# Redesigning a minibinder for OLC1v1026614C1

The target was OLC1v1026614C1 from Oldenlandia corymbosa var. corymbosa.

Target sequence: MSAQLKKISSSVEVKADGNVFHEIGRDGLYRLPTICPRYVEGVVLHEGEWGKVGYVIIVTYNLDGRKIVMKNKVEAIDDAKRSSRYRAMDGELLAMYKTFAITYQVDTDGEGGKSLVTWTIEYEKINESIPDPNAMMELCINATRNFESYQLNMN

Starting binder: SYEGLSPEERIEAGLAEFRKLYSLFEKNPANRANPELQMRSVRAVFEVYGFSDATIDEFERIAKAE

All structures and effects below came from computation, and none was measured by experiment.

## Variant 1

Owing to Val48→Ala in the binder's third helix, the predicted complex strengthened greatly, and this became the running best. Valine had rested on target Val69, whereas alanine lay against target Lys67. Farther away, binder Asn31 reached target Leu45, Glu49 and Trp50, while binder Glu17, Lys20 and Ala30 lost their contacts. Such scattered changes suggested that the smaller side chain let the binder settle differently.

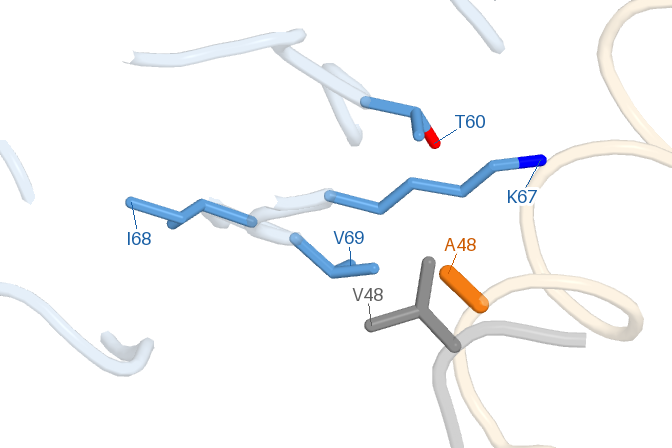
Val48→Ala beside target Lys67 and Val69, with the old side chain gray, the new one orange and target residues blue. Only one of the repeated predictions is pictured each time, with dashes for its possible hydrogen bonds; a bond that most other predictions lack is treated as absent in the text.

## Variant 2

I'd call Leu37→Gln, Val45→Pro and Ala48→Val a winning set for predicted binding, and all were carried forward. Binder Val45 had only grazed the target's strands, but proline's compact ring sat against target Ile58 and Val69. The restored Val48 spanned target Lys67 and Val69, while Gln37 gave up leucine's contact with target Pro33. Proline usually strains a helix, so better nonpolar packing may have offset that cost.

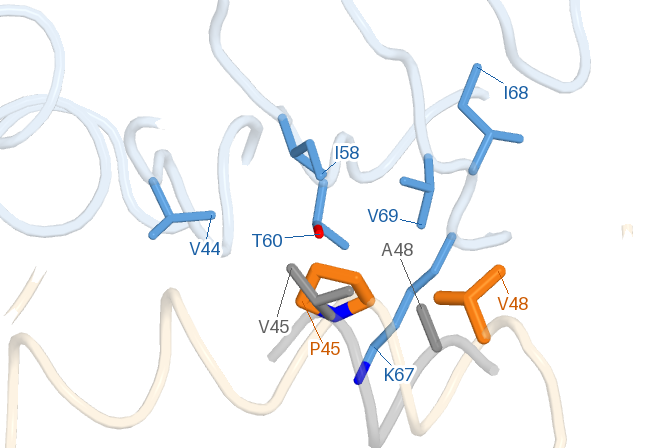
Ala48→Val and Val45→Pro near target Ile58, Lys67 and Val69.

## Variant 3

Ala44→Gln with Pro45→Val was predicted to bind more loosely than the running best. Glutamine kept alanine's contact with target Thr60 and hydrogen-bonded to target Glu41. However, valine missed target Val69, which proline had reached, and binder Ser41 lost its hydrogen bond to the backbone of target Val43. The new polar contact apparently did not cover those losses.

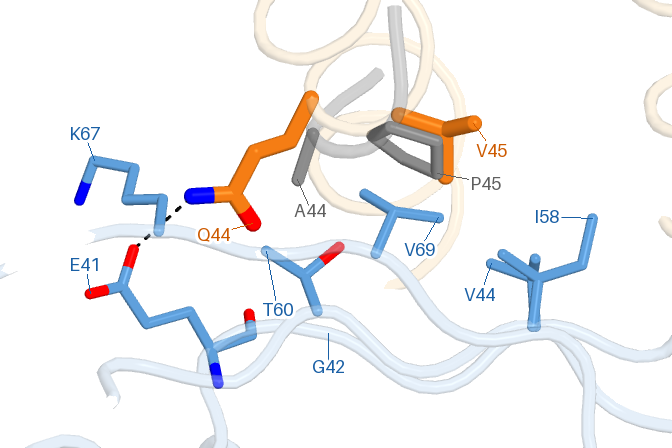
Ala44→Gln and Pro45→Val near target Glu41, Ile58, Thr60 and Val69.

## Variant 4

With Leu24→Gln, Asn28→Tyr and Val48→Met, the modelled complex weakened sharply. In the first helix, Gln24 kept target Leu45 but let go of target His46. In the following loop, Tyr28 leaned on target Leu45 and Trp50, where asparagine had made little contact. Met48 traded target Lys67 for Glu92, and binder Tyr49 left target Val69, so the long methionine may have disturbed that end of the interface.

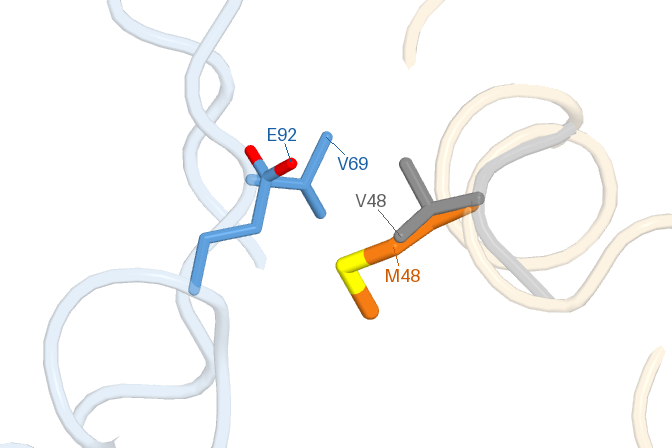
Val48→Met near target Val69 and Glu92, with the old binder laid onto the new pose.

## Variant 5

I'd call Gln37→Tyr, Pro45→Thr and Tyr49→Met a heavy loser for predicted binding. The binder could no longer be placed reliably, so its new contacts were unknown. Binder Pro45 and Tyr49 had both covered target Val69, and changing them together may have undermined that hydrophobic patch.

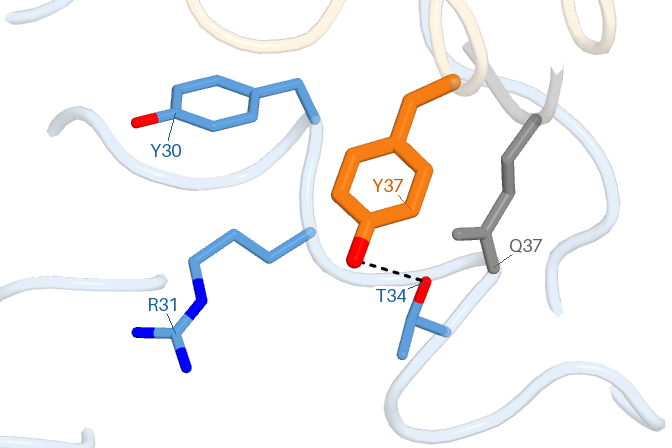
Gln37→Tyr near target Tyr30, Arg31 and Thr34.

## Variant 6

Ser41→Ala with Pro45→Tyr was predicted to bind far more loosely than the running best. Alanine still touched target Gly42, but had no hydroxyl to bond with the backbone of target Val43. Tyrosine reached target Ile58 and Val69, as proline had, yet binder Lys20, Leu21 and Ala44 each lost a contact. Both the missing hydroxyl and the bulky ring were plausible causes.

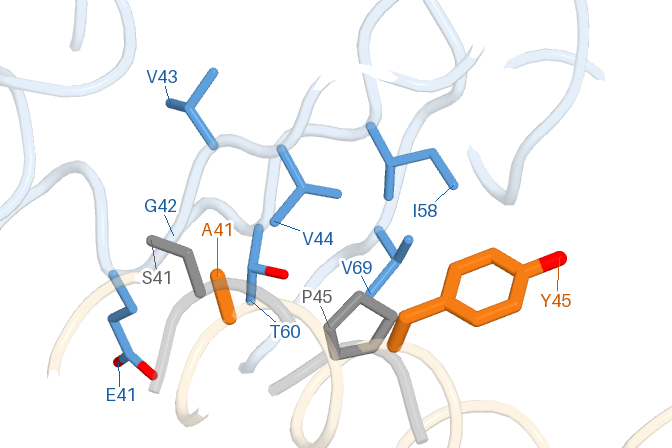
Ser41→Ala and Pro45→Tyr near target Gly42, Val43, Ile58 and Val69.

## Variant 7

Owing to Leu21→Val and Val48→Ile together, the computed complex weakened. Binder Leu21 had bridged target Val44, His46 and Ile58, while the shorter valine reached only Val44. Isoleucine kept position 48's partners. Binder Glu17 gained a salt bridge to target Lys71, but binder Ser41 lost its backbone bond. Leucine's reach seemed to matter here.

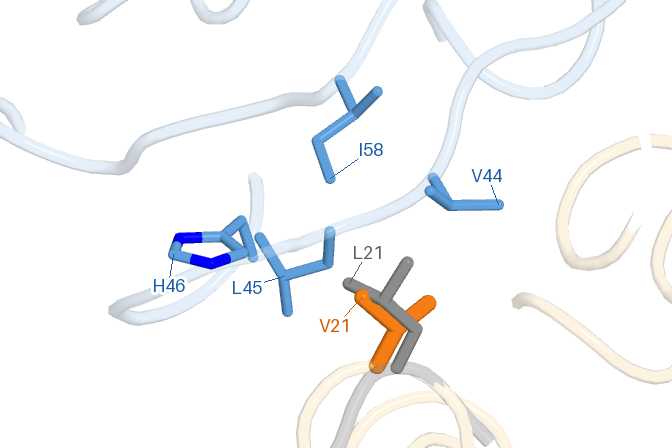
Leu21→Val near target Val44, His46 and Ile58.

## Variant 8

I'd call Leu24→Ala with Gln37→Trp a loser for predicted binding. Ala24 retained target Leu45 but fell short of target His46. Trp37 found no lasting partner, where glutamine had brushed target Thr34. A new salt bridge from binder Lys20 to target Glu47 apparently did not compensate.

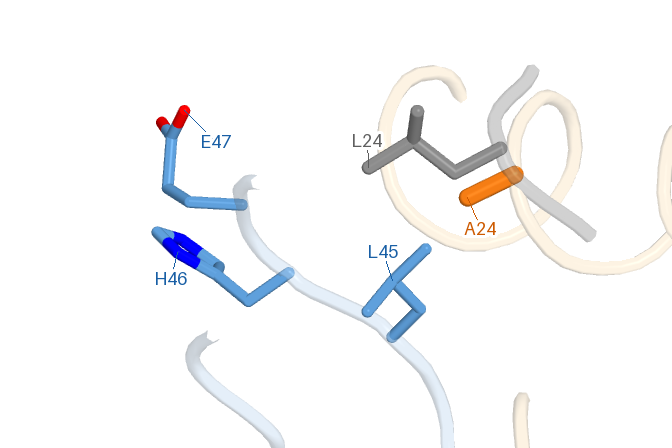
Leu24→Ala near target Leu45, His46 and Glu47.

## Variant 9

Val42→Leu with Ala44→Leu was predicted to bind more tightly, and became the running best. Leu42 pressed against target Val44, which valine had only skimmed. Leu44 kept alanine's partners, target Glu41 and Thr60, with more nonpolar surface to offer. Binder Gln38 also bonded to the backbone of target Val43, and binder Glu47 no longer sat close to the like-charged target Glu41. Fuller packing along the strands was a reasonable explanation.

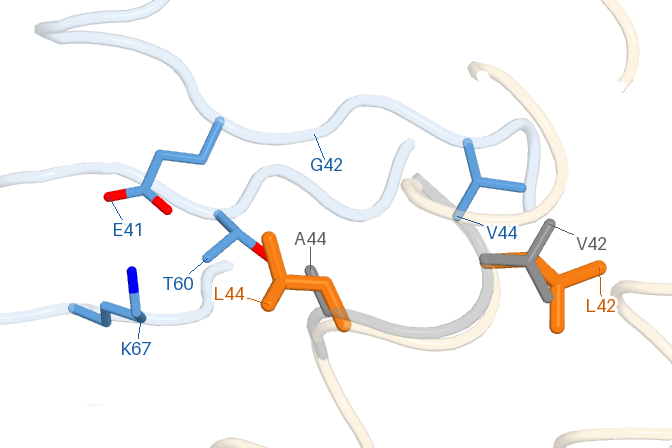
Ala44→Leu and Val42→Leu near target Glu41, Val44 and Thr60.

## Variant 10

With Asn28→Met, Gln37→Arg and Ser41→Leu, the predicted complex weakened greatly. Met28 settled on target Trp50, and Arg37 exchanged packing on target Pro33 for a hydrogen bond to target Thr34. Leu41, however, made only glancing contact, and the bonds from binder positions 38 and 41 to the backbone of target Val43 disappeared. Leucine was probably too large to sit so near the strand.

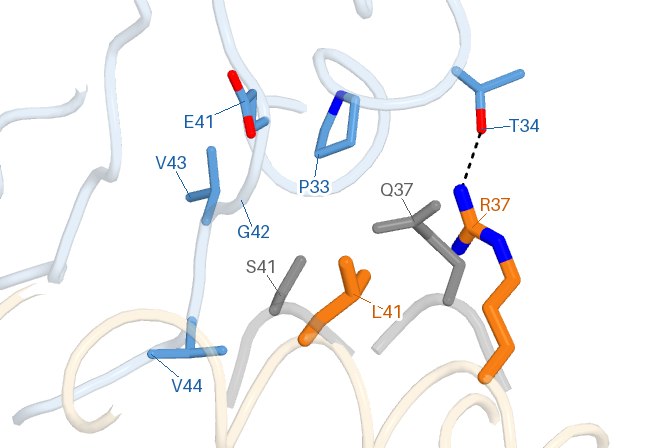
Ser41→Leu and Gln37→Arg near target Thr34, Gly42 and Val43.

## Variant 11

I'd call Leu24→Met neutral for predicted binding, and leucine stayed. Methionine preserved the contacts with target Leu45 and His46 and added target Glu47, while binder Leu42 slipped off target Val44. This site seemed to accept either sizeable nonpolar side chain.

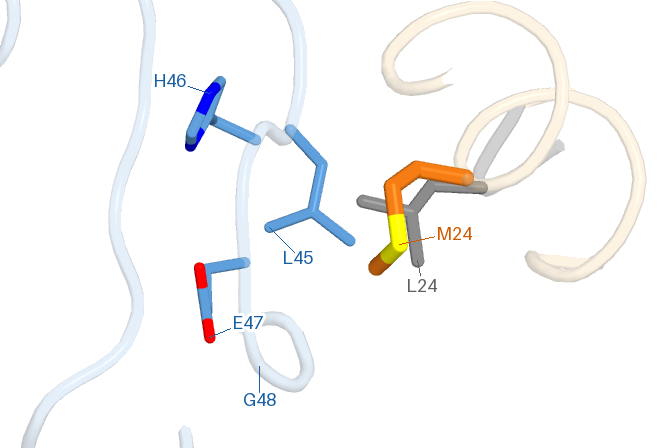
Leu24→Met near target Leu45, His46 and Glu47.

## Variant 12

Gln37→Ala with Val48→Ser was expected to bind more loosely than the running best. Ala37 lost target Pro33, and Ser48 scarcely reached target Lys67 and Val69. Since alanine had once done well at 48, small size alone was an unconvincing explanation. Serine's polarity, the changed neighbors or the loss at 37 could have contributed.

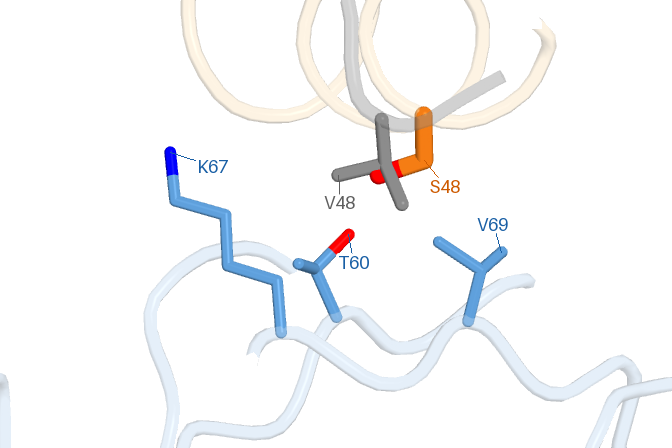
Val48→Ser near target Thr60, Lys67 and Val69.

## Variant 13

Owing to the combination of Ser1→Trp, Gln38→Glu and Ser41→Pro, the modelled complex weakened. Tryptophan brought the binder's previously peripheral N-terminus onto target Ile58, Val69 and Lys71. But Glu38 and Pro41 both gave up hydrogen bonds to the backbone of target Val43. Neither new side chain could normally donate such a bond, which may have outweighed the added packing.

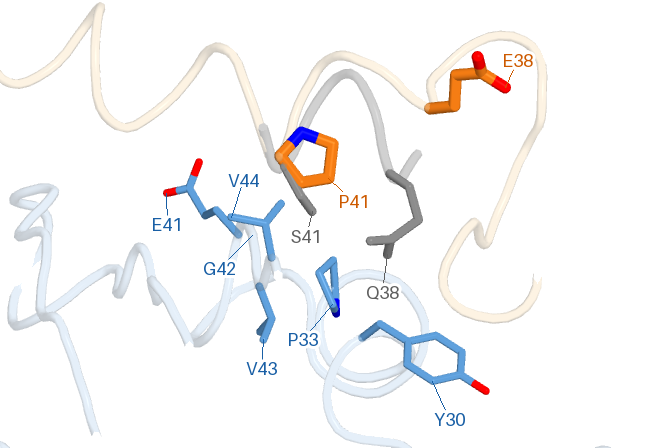
Ser41→Pro and Gln38→Glu near target Gly42, Val43 and Val44.

## Variant 14

I'd call Glu17→His a clear and large loser for predicted binding. Glutamate in the first helix had hydrogen-bonded to target His46. With histidine, the binder adopted a different pose, and the new residue merely grazed target Glu92. Glutamate may have helped set the orientation, although variant 1 had improved without that bond.

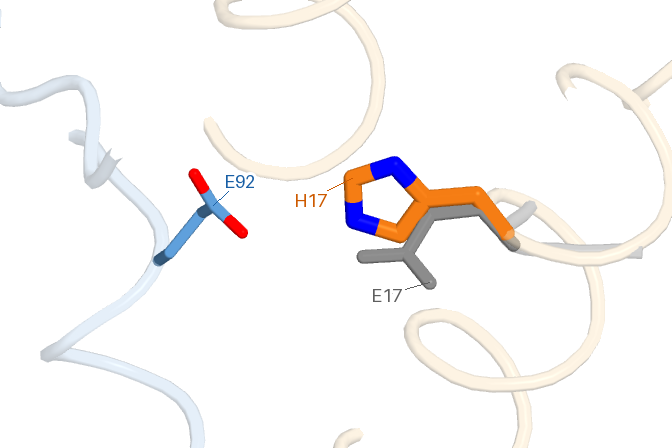
Glu17→His near target Glu92, with the old binder laid onto the new pose.

## Variant 15

Asn31→Gln with Pro45→Phe was expected to bind far more loosely than the running best. Gln31, in the second helix, made firmer contact with target Trp50. Phe45 kept target Ile58 and Val69, while binder Lys20 lost target His46. These contacts did little to explain so large a drop, but the tyrosine variant had also hinted that position 45 lacked room for an aromatic ring.

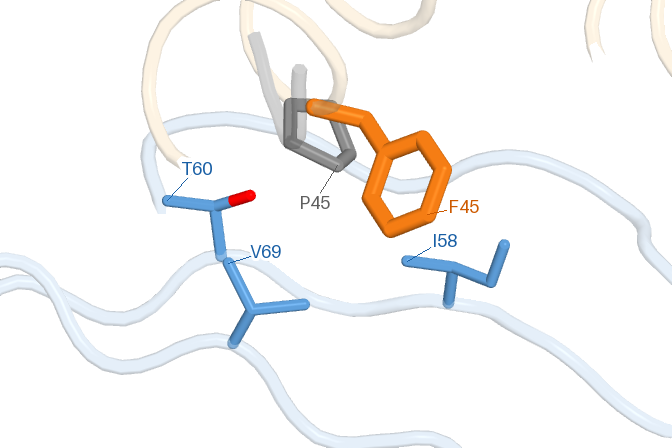
Pro45→Phe near target Ile58, Thr60 and Val69.

## Variant 16

With Asn28→Asp, Arg40→Met and Leu44→Met, the computed complex weakened. Asp28 gained a hydrogen bond to target Trp50, but Met40 lost arginine's faint contact with target Glu41. Met44 kept target Thr60 while swapping Glu41 for Lys67, and binder Leu24 left target Leu45. Reduced coverage of those strand residues may have been the cost.

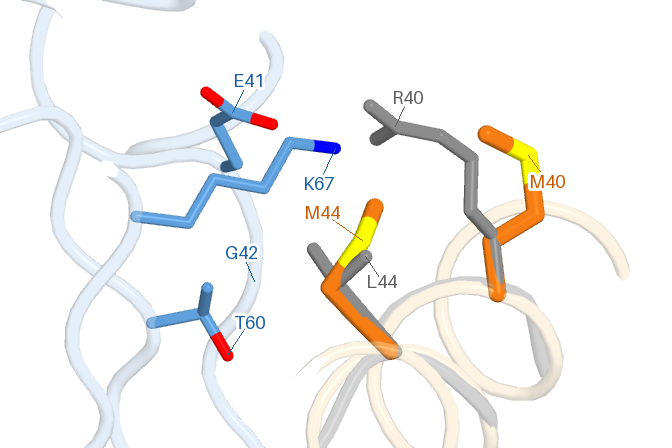
Leu44→Met and Arg40→Met near target Glu41, Thr60 and Lys67.

## Variant 17

I'd call Lys20→Thr, Leu21→Ser and Gln37→Val a losing set for predicted binding. Thr20 and Val37 kept their respective partners, target His46 and Pro33. Ser21 hydrogen-bonded to target His46 as binder Glu17 lost that role, and leucine's packing on target Val44 and Ile58 vanished. A small polar group seemed a poor match for that greasy surface.

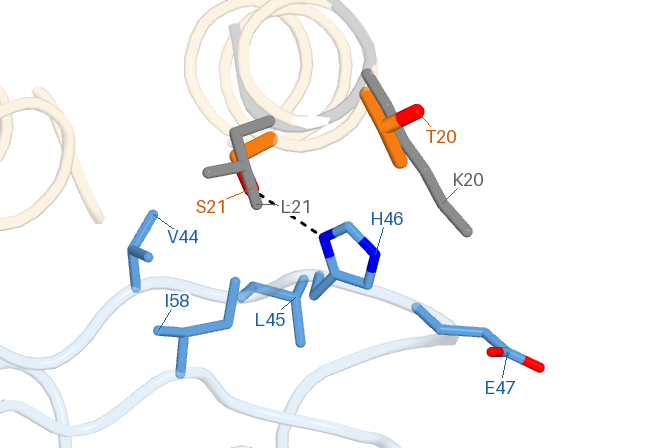
Leu21→Ser and Lys20→Thr near target Val44, His46 and Ile58.

## Variant 18

Leu21→Ala with Val48→Ile was predicted to bind far more loosely than the running best. Ile48 retained target Lys67 and Val69, but Ala21 had no stable contact left. Binder Glu17 and Gln38 also lost their hydrogen bonds. Together with the valine and serine variants, this suggested that Leu21 supported the surrounding interface, though it was never replaced alone.

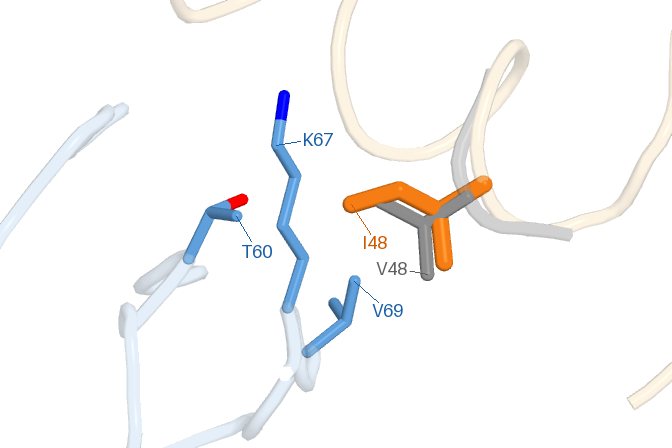
Val48→Ile near target Thr60, Lys67 and Val69.

## The final design

Variant 9 was the best overall, with a confidently modelled interface and far stronger predicted binding than the start. It carried Leu37→Gln, Val42→Leu, Ala44→Leu and Val45→Pro, with position 48 back at valine.

Final binder: SYEGLSPEERIEAGLAEFRKLYSLFEKNPANRANPEQQMRSLRLPFEVYGFSDATIDEFERIAKAE

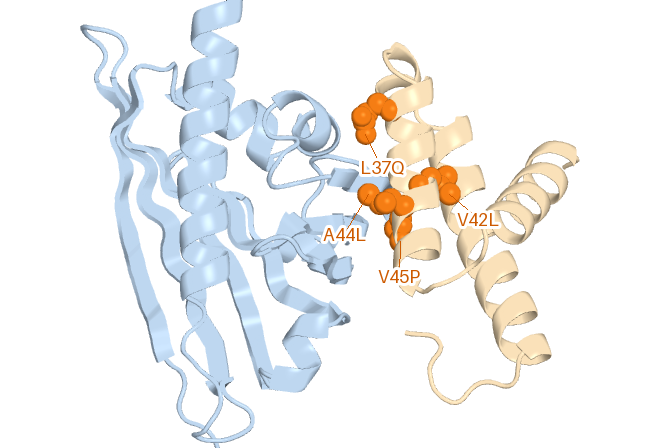
The final complex, with the target pale blue, the binder pale orange and side chains that differ from the start as orange spheres.

## What this target wants

The predictions favored close nonpolar packing across the target's strands. In the binder's first helix, that meant Leu21 over target Val44, His46 and Ile58, and leucine or methionine at 24 against target Leu45 and His46. In the third helix, it meant Leu42 on target Val44, Leu44 on target Glu41 and Thr60, and a compact Pro45 on target Ile58 and Val69. A small nonpolar residue at binder position 48, alongside Tyr49, covered the area around target Lys67 and Val69.

They also favored specific polar partners: binder Glu17 for target His46, and binder Gln38 and a small Ser41 for the backbone of target Val43.

The predictions argued against histidine at binder position 17, shortening Leu21, removing Ser41's hydroxyl and placing aromatic rings at 45. New hydrogen bonds or salt bridges at the margins did not rescue variants that lost central contacts. Most replacements were tested in groups, so these preferences were better supported as a pattern than one residue at a time.